Shaping a minibinder against an archaeal flavodoxin-like protein

The starting design is an 85-residue minibinder that lays its third helix against a flavodoxin-like domain-containing protein from Archaea, with support from its first helix and a loop. Every structure and binding outcome here comes from computation rather than experiment.

Target sequence: MLKSSVKILVTYFSQTGNTKKIAEAIHEIASQNHDSSLRNFNEITVDELNNYDLVFLGSACHHADLAPPVLKFVEKIPASLKFKLAGFVTHSTYPPEGSERHAELFEQWASKCGKTYERLQNEKNIDYKGYFRCMGIPSKPIEKFIHTQIISDEEEWNEYLEVIVNHPDENDLANAREFARNILEQID

Starting binder: GPMTIAERIEEARDLLFERFPDDPELAQRLLDRIRAAVEQLIRDGKVDVFDGVSPGLSDEEAYEVSANFMYIATLVRQQKAAAAQ

Predicted complex (target, then binder):
């Protein structure tokens, strides 16, 4: 166990509560041995990021990427800041590991999130530690979009509804906690 | 027959009033933003919902506009593609 604590920000952009649940799980772990602050994305500024040693920055997935307000925010981060970064994302498609069809859906509708965090490392010289991702139940208008434009076969649609319901679930929260532990081990 | 743009706008209206049952004036303002974005898409062939039609909205409000607009826009684009034949 490292004896020094670090200052940690866990911040999230969440509109349906899915990403907030993951942020709360990460913050639970981070606060055990460190000075952790859990804050909604609209409560923070770019300048205050310099007050933290480690930032967990989470977003709901929009159009395969981080949400546009998050994209605009991270674009403004100067290369002079010294915090370490870990990401987390909720998305309303399948994880890519389950099948070729699921990998295609993930590539089309969620894959840019990880690439955007990697771009921050390269363009802003940020020490990026990786990201966590899991499924989250979509809002009603997004559900209609998925049903009509992405998963129009009714058998596949019914299967999707059974899978997506309850996500993020307890396994997702347990995995988020383990992600947080792994990131903290890399910092300690 | 296939669902019209007007019918999809009506679905968005229903969802917004369901989402904000205690603030019908907000729900109507968000719907008006969606209608404006749809008109712009029809007129100009594109729109930036977060930059062009979302000013002064909270993140939650902007999401509701963007999500409902995305669903309606699929039909607008399909009809434009069919008309270009």
């Amino acid at each position: 166990m490292l004896k020094s604590s670090v200052k940690i920000l866990v911040t999230y952009f969440s509109q349906t509560g899915n990403t907030k649940k993951i942020a709360e799980a990460i913050h639970e772990i981070a606060s055990q041995n460190h000075d952790s602050s859990l804050r909604n994305f609209n409560e923070i500024t770019v300048d205050e990021l310099n007050n933290y040693d480690l930032v967990f920055l989470g977003s709901a997935c929009h159009h395969a990427d981080l949400a546009p307000p998050v994209l605009k925010f991270v674009e403004k981060i100067p290369a002079s800041l010294k915090f370490k970064l870990a990401g987390f994302v909720t998305h309303s498609t399948y994880p890519p590991e389950g099948s070729e069809r699921h990998a295609e859906l993930f590539e089309q509708w969620a894959s840019k999130c990880g690439k955007t965090y990697e771009r921050l490392q390269n363009e802003k010289n940020i020490d990026y530690k990786g990201y966590f991702r899991c499924m989250g139940i979509p809002s009603k208008p997004i559900e209609k979009f998925i049903h009509t434009q992405i998963i129009s076969d009714e058998e596949e649609w019914n299967e999707y509804l059974e899978v997506i319901v309850n996500h993020p679930d307890e396994n997702d929260l347990a995995n988020a906690r383990e992600f947080a532990r792994n990131i903290l081990e890399q910092i300690d | 027959g296939p669902m019209t743009i007007a019918e999809r706008i009506e679905e968005a209206r229903d969802l917004l009033f369901e989402r904000f049952p205690d603030d019908p004036e907000l729900a109507q303002r968000l719907l008006d933003r969606i209608r404006a974005a749809v008109e712009q898409l029809i007129r100009d062939g594109k729109v930036d919902v977060f930059d062009g039609v979302s000013p002064g909205l909270s993140d939650e409000e902007a999401y509701e506009v963007s999500a409902n607009f995305m669903y309606i826009a699929t039909l607008v684009r399909q009809q434009k593609a069919a008309a270009a034949q």

Residues belong to the binder unless identified as the target's. On helix 3, Asp59 makes a backbone hydrogen bond to target Gln15, and Tyr63 lies against target Gln15, His62 and Ser139. Met70 sits by target His63 and Phe145, while Ala67, Asn68, Tyr71, Thr74 and Gln78 follow the target helix spanning Lys140 to Gln149. Glu11 and Leu15 reach that same helix from helix 1. In the loop, Phe50 rests on target Pro68, and Asp51 forms a salt bridge with target Lys72. Each trial modifies the parent, meaning the best design so far.

Is D59N predicted to improve on the starting design? No, it is a large step backward. Asp59 had a backbone hydrogen bond to target Gln15, but the variant cannot be placed reliably on the target. Asparagine removes a charge while keeping nearly the same shape, and the contacts do not explain so large an effect.

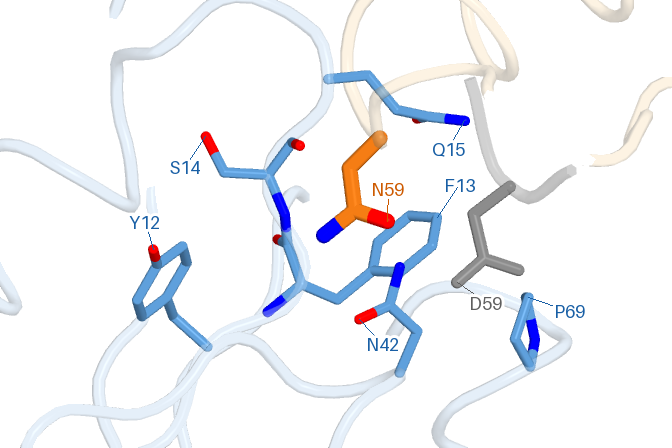
D59N laid onto the parent's pose, with the old side chain in gray, the new one in orange, and target residues including Phe13, Gln15 and Asn42 in blue. Here and below, any dashes link polar atoms that lie close in one sampled model; the text follows the consensus of the predictions, so the two can differ.

Is predicted binding lower or higher after L15Y/I42Q/D59N? Higher, and this becomes the parent. Leu15 touched target Pro141 and Lys144, whereas Tyr15 lies against target Lys140 and Pro141. Asn59 now rests on target Phe13, and position 42 in helix 2 stays off the interface. An aromatic ring suits a proline surface, so tyrosine may help, although the trial does not isolate it. Evidently D59N can be accommodated when other positions change.

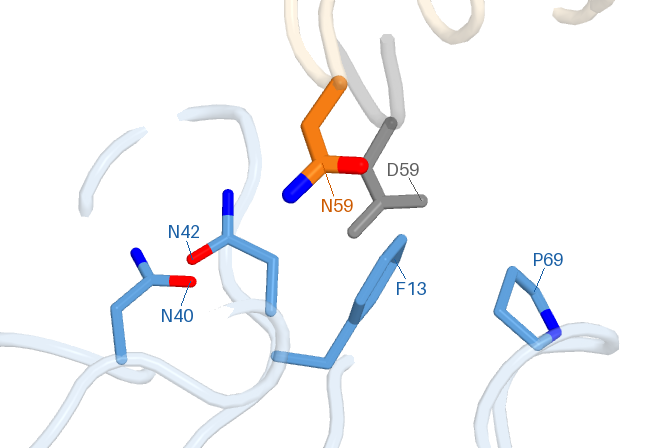
D59N beside target Phe13, Asn42 and Pro69.

Would Y15L/F50E/P55T be preferred over the parent? No, the parent is predicted to bind far better. Tyr15 covered target Lys140 and Pro141, Phe50 covered target Pro68 and Pro69, and Pro55 had no lasting contact. The variant finds no dependable binding position, plausibly because two rings are taken off proline surfaces and one is replaced by a charge.

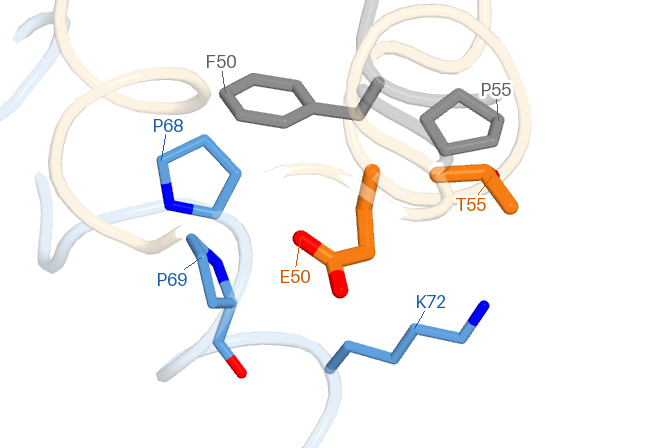
F50E/P55T with target Pro68, Pro69 and Lys72.

Is E11D/Y15L/K46A expected to be an improvement? No, it is a step backward. The shorter Asp11 keeps the salt bridge to target Lys144 but loses the packing that Glu11 added. Leu15 retains tyrosine's partners and also reaches target Lys144, while position 46 makes no steady contact either way. Shorter reach or the missing ring could be responsible.

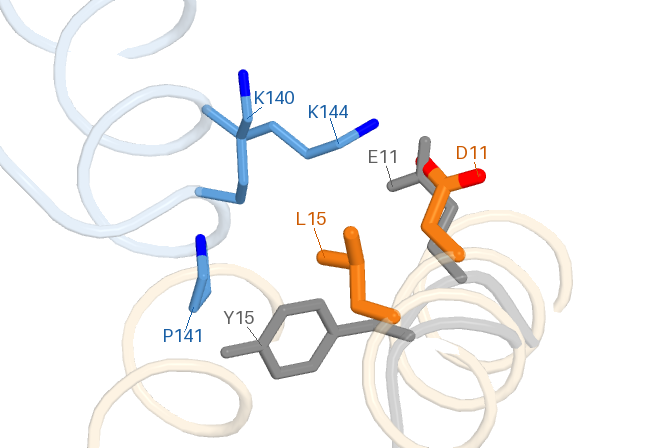
Y15L/E11D beside target Lys140, Pro141 and Lys144.

Does modelled binding fall or rise with Y15F/M70W/Y71H? It falls sharply. In the parent, Tyr15 meets target Lys140 and Pro141, Met70 meets target His63 and Phe145, and Tyr71 meets target Lys144. The variant has no trustworthy placement. Tryptophan may be too bulky for methionine's space, but any of the three substitutions could contribute.

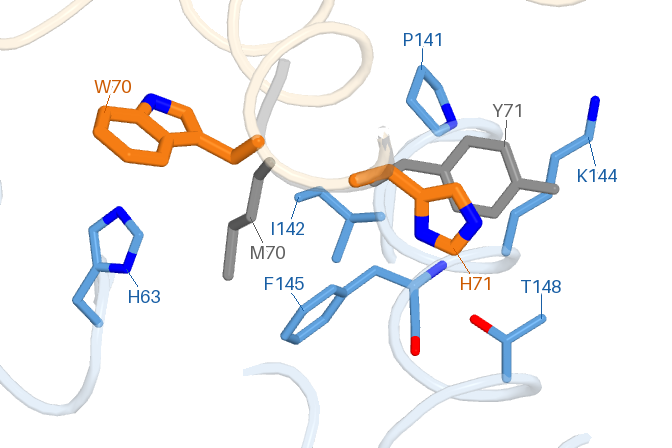
M70W/Y71H laid onto the parent's pose, near target His63, Lys144 and Phe145.

Would M3Q/S54T/E60D/T74P be favored for engaging the target? Yes, it is predicted to bind far better and becomes the parent. Pro74 keeps threonine's contacts with target Phe145 and Gln149. Asp60 grazes target Ser14 and Gln15, where Glu60 had no regular partner, and Asn59 gains a hydrogen bond to target Asn42. Positions 3 and 54 remain uninvolved. Proline usually strains a helix, yet its nonpolar ring may suit the target's phenylalanine. No single substitution can take the credit.

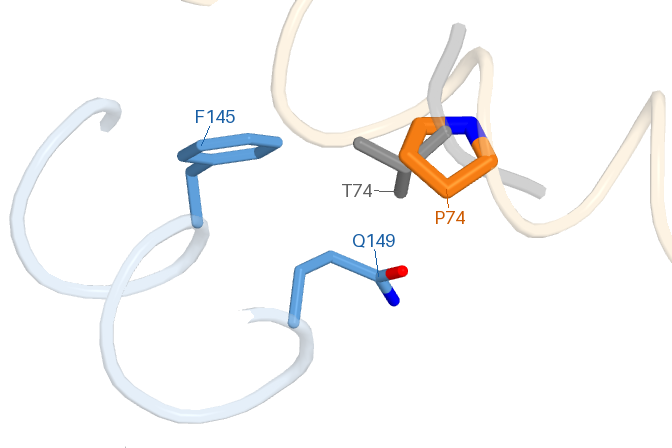
T74P beside target Phe145 and Gln149.

Is Y15K/N68I/M70I predicted to improve on this parent? No, it is much worse. Tyr15 and Asn68 both touched target Pro141, and Met70 touched target His63 and Phe145, but the variant's position is too uncertain to assign contacts. Lys15 might be repelled by target Lys140, and isoleucine, which branches near the backbone, may lack the reach of Met70.

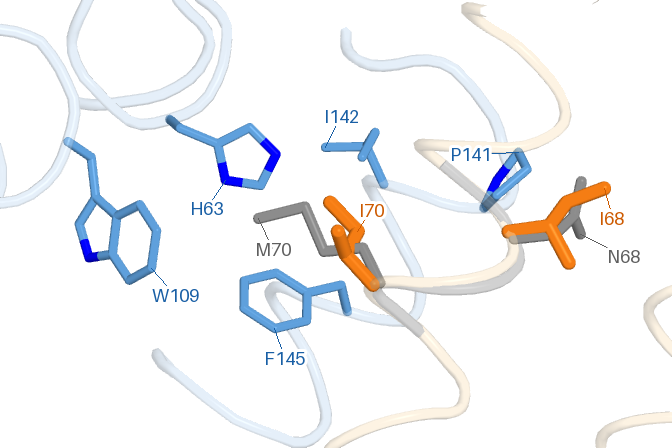
M70I/N68I laid onto the parent's pose, near target His63, Pro141 and Phe145.

Is computed binding lower or higher after Y15L/F17R/D51K/P74A? Neither; it is essentially the same, so the parent stays. Leu15 keeps tyrosine's partners and adds target Lys144, and Ala74 retains target Phe145 and Gln149. Lys51 loses aspartate's faint contact with target Lys72, while position 17 remains off the interface. Glu18 gains a salt bridge to target Lys140, which may offset losses. In this combination, neither Tyr15 nor Pro74 appears indispensable.

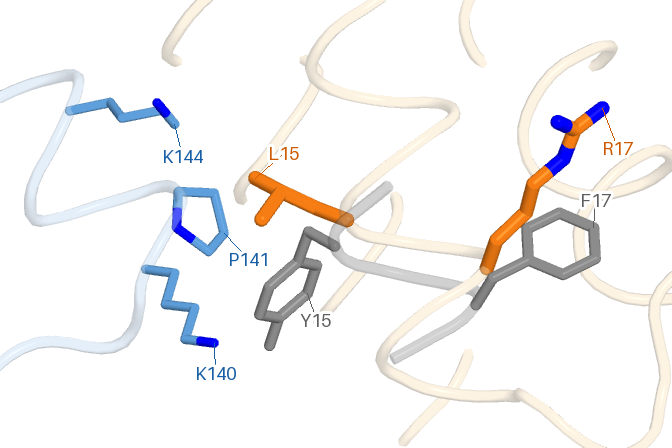
Y15L/F17R with target Lys140, Pro141 and Lys144.

Would R8T be preferred over the parent? No, the parent is expected to bind far better. Arg8 only brushes target Thr148 and Gln149, yet with threonine no reliable complex emerges. Such light contacts do not explain the loss. Arginine may instead help support helix 1, since threonine is a poorer helix former.

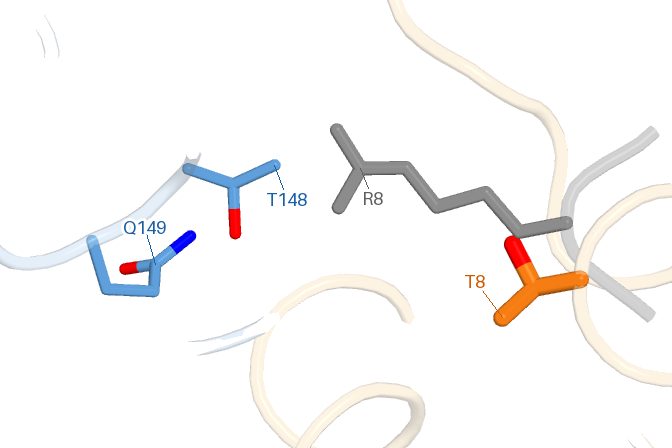
R8T near target Thr148 and Gln149.

Is N68V predicted to be an advance? Yes, it is an improvement and is carried forward. Both side chains rest on target Pro141, but valine offers a nonpolar surface that probably suits the ring better. Contacts also shift along helix 3: Asp60 and Glu64 gain hydrogen bonds to target Asn42 and Gln15, respectively. Tyr63 leaves target Ser139 and picks up target Phe13, which Asn59 releases. The benefit may therefore be partly indirect.

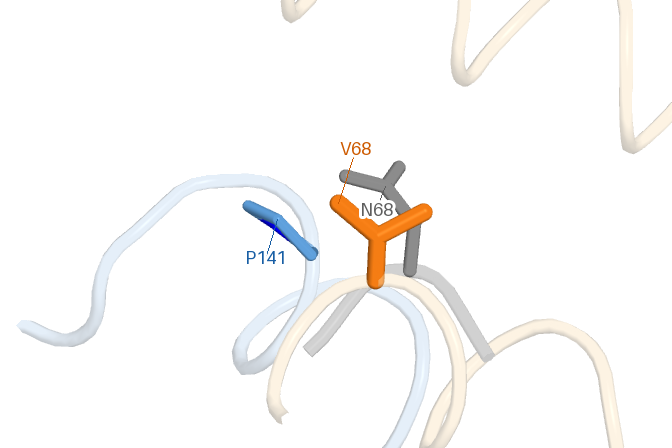
N68V beside target Pro141.

Does predicted binding go down or up with Y71F? Down. Both rings lie against target Lys144, so the contacts offer no clear reason. The substitution removes only a hydroxyl, which suggests that a polar tip is useful here beside a charged target residue.

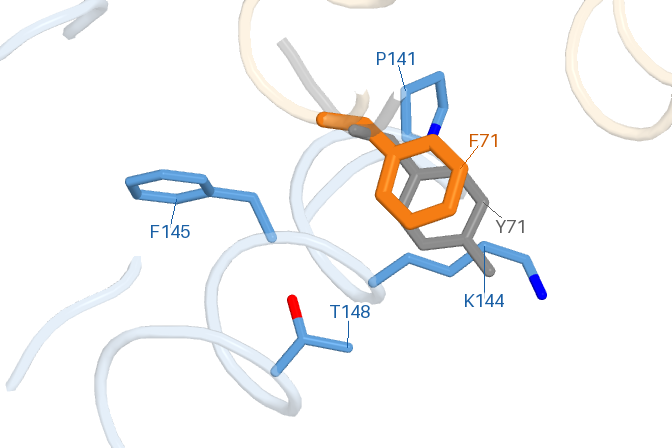
Y71F with target Pro141, Lys144, Phe145 and Thr148.

Would M70Y be chosen over the parent? No, the parent's modelled binding is far stronger. Met70 touches target His63, Trp109 and Phe145, whereas Tyr70 keeps only the first and adds target Ile142. Asn59 and Asp60 both lose their hydrogen bonds to target Asn42, although Tyr63 regains target Ser139. A rigid ring seems to fit poorly where flexible methionine could adapt, perhaps shifting the helix.

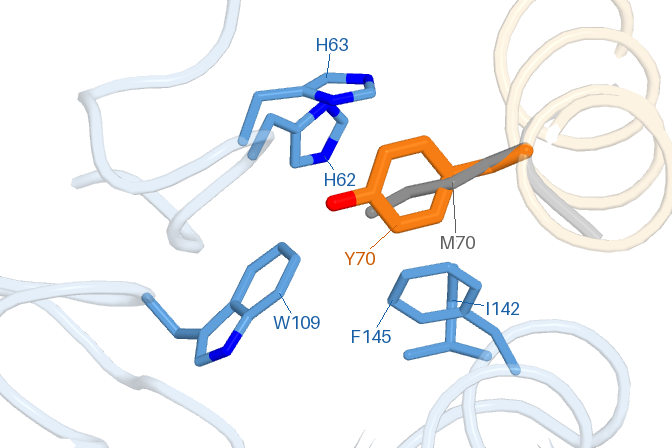
M70Y among target His63, Trp109, Ile142 and Phe145.

Is F50E/N59D/V68N/P74T expected to improve on the parent? No, it is a large setback. Glu50 only skims target Pro68, on which Phe50 rested. Asp59 touches target Phe13 and Pro69 but lacks asparagine's hydrogen bond to target Asn42, and Asp60 loses its bond to that residue too. Positions 68 and 74 keep their partners with more polar side chains. Poorer nonpolar packing and lost hydrogen bonds may both contribute.

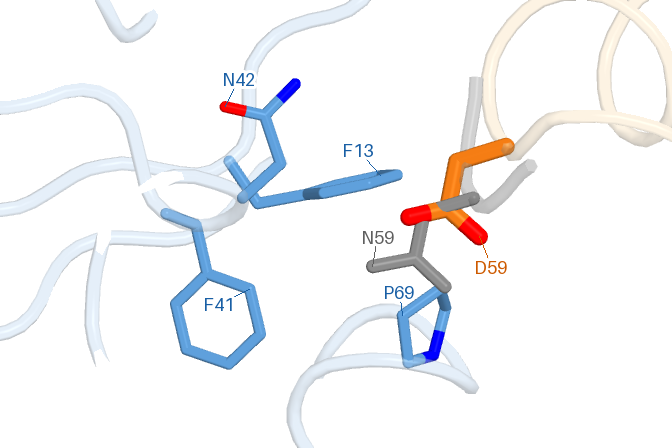
N59D near target Phe13, Asn42 and Pro69.

Is computed binding lower or higher after F50W? Higher, making this the new parent. Phe50 touched only target Pro68 in the preceding design, while Trp50 spans target Pro68 and Pro69. The broader ring system probably covers this nonpolar patch more fully.

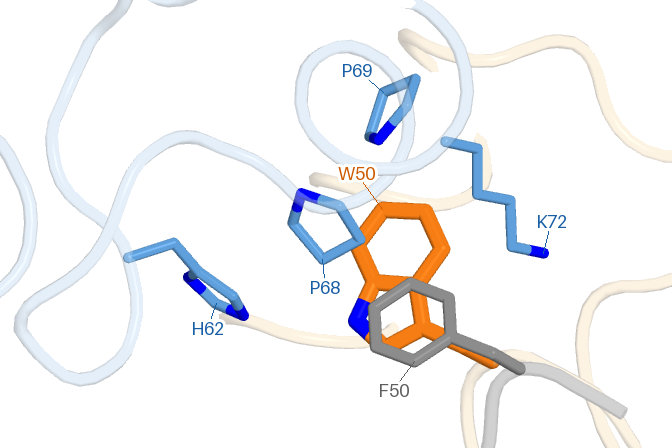
F50W beside target Pro68, Pro69 and Lys72.

Would N59T be favored for engaging the target? No, the parent is predicted to bind better. Asn59 touches target Phe13 and Pro69 and hydrogen-bonds to target Asn42, but Thr59 keeps only the phenylalanine contact. Elsewhere, Ala67 gains packing against target Pro141, and Glu64 loses packing against target Gln15. Threonine's short, branched side chain probably cannot reach as the amide does.

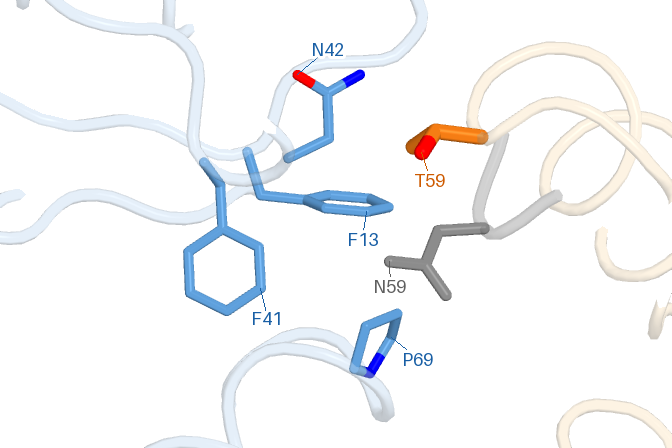
N59T near target Phe13, Asn42 and Pro69.

Is R8S predicted to improve on the parent? No, it is a step backward. Arg8 lightly touches target Thr148, while Ser8 has no lasting contact, and Tyr71 gains one with target Pro141. As with threonine, the contacts explain little, and weaker support for helix 1 is one possibility.

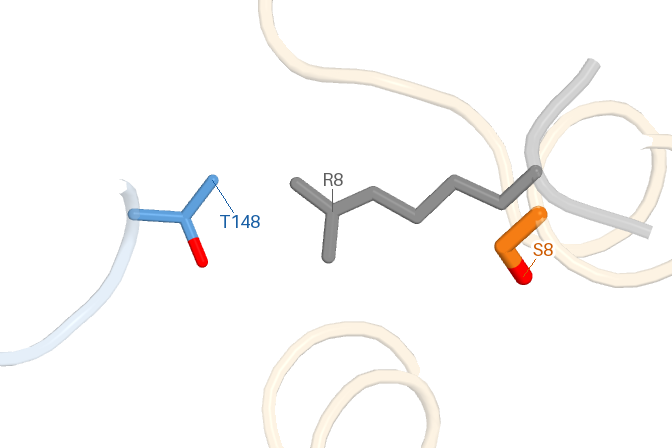
R8S near target Thr148.

The best design overall carries M3Q/L15Y/I42Q/F50W/S54T/D59N/E60D/N68V/T74P. It has a confidently modelled interface and is predicted to bind far better than the start.

Final binder: GPQTIAERIEEARDYLFERFPDDPELAQRLLDRIRAAVEQLQRDGKVDVWDGVTPGLSNDEAYEVSAVFMYIAPLVRQQKAAAAQ

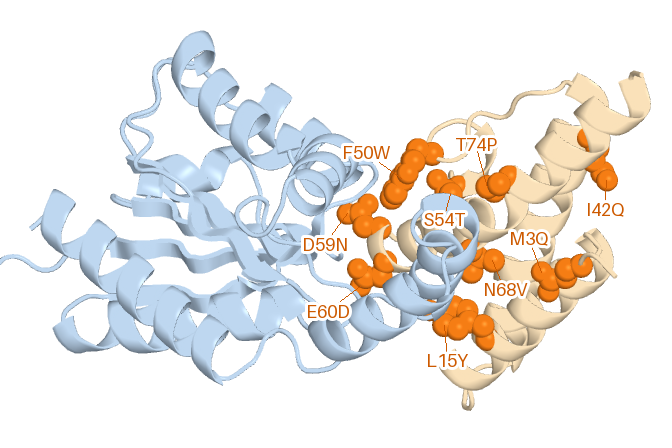
The final complex, with the target in pale blue, the binder in pale orange, and side chains that differ from the start as orange spheres.

The predictions favor covering the target's prolines with aromatic or nonpolar side chains: Trp50 over target Pro68 and Pro69, and Val68 against target Pro141. Tyr15 also covers that proline, though leucine is tolerated in one combination. Against target Phe145, they favor flexible Met70 and accept a compact residue at position 74, with proline in the best design. Beside target Lys144, they favor Tyr71 with its hydroxyl, while Glu11 supplies a salt bridge.

Near the start of helix 3, the favored arrangement is more polar. Asn59, Glu64 and Ser66 hydrogen-bond to target Asn42, Gln15 and His62, respectively, around a closely packed Tyr63. The preference for Asn59 depends on context, since it fares badly alone in the starting design.

The predictions argue against tyrosine at position 70, phenylalanine at 71, threonine at 59, and serine or threonine in place of Arg8, despite its marginal contact. Glutamate at 50 and tryptophan or isoleucine at 70 also look best avoided, although they appear only alongside other substitutions.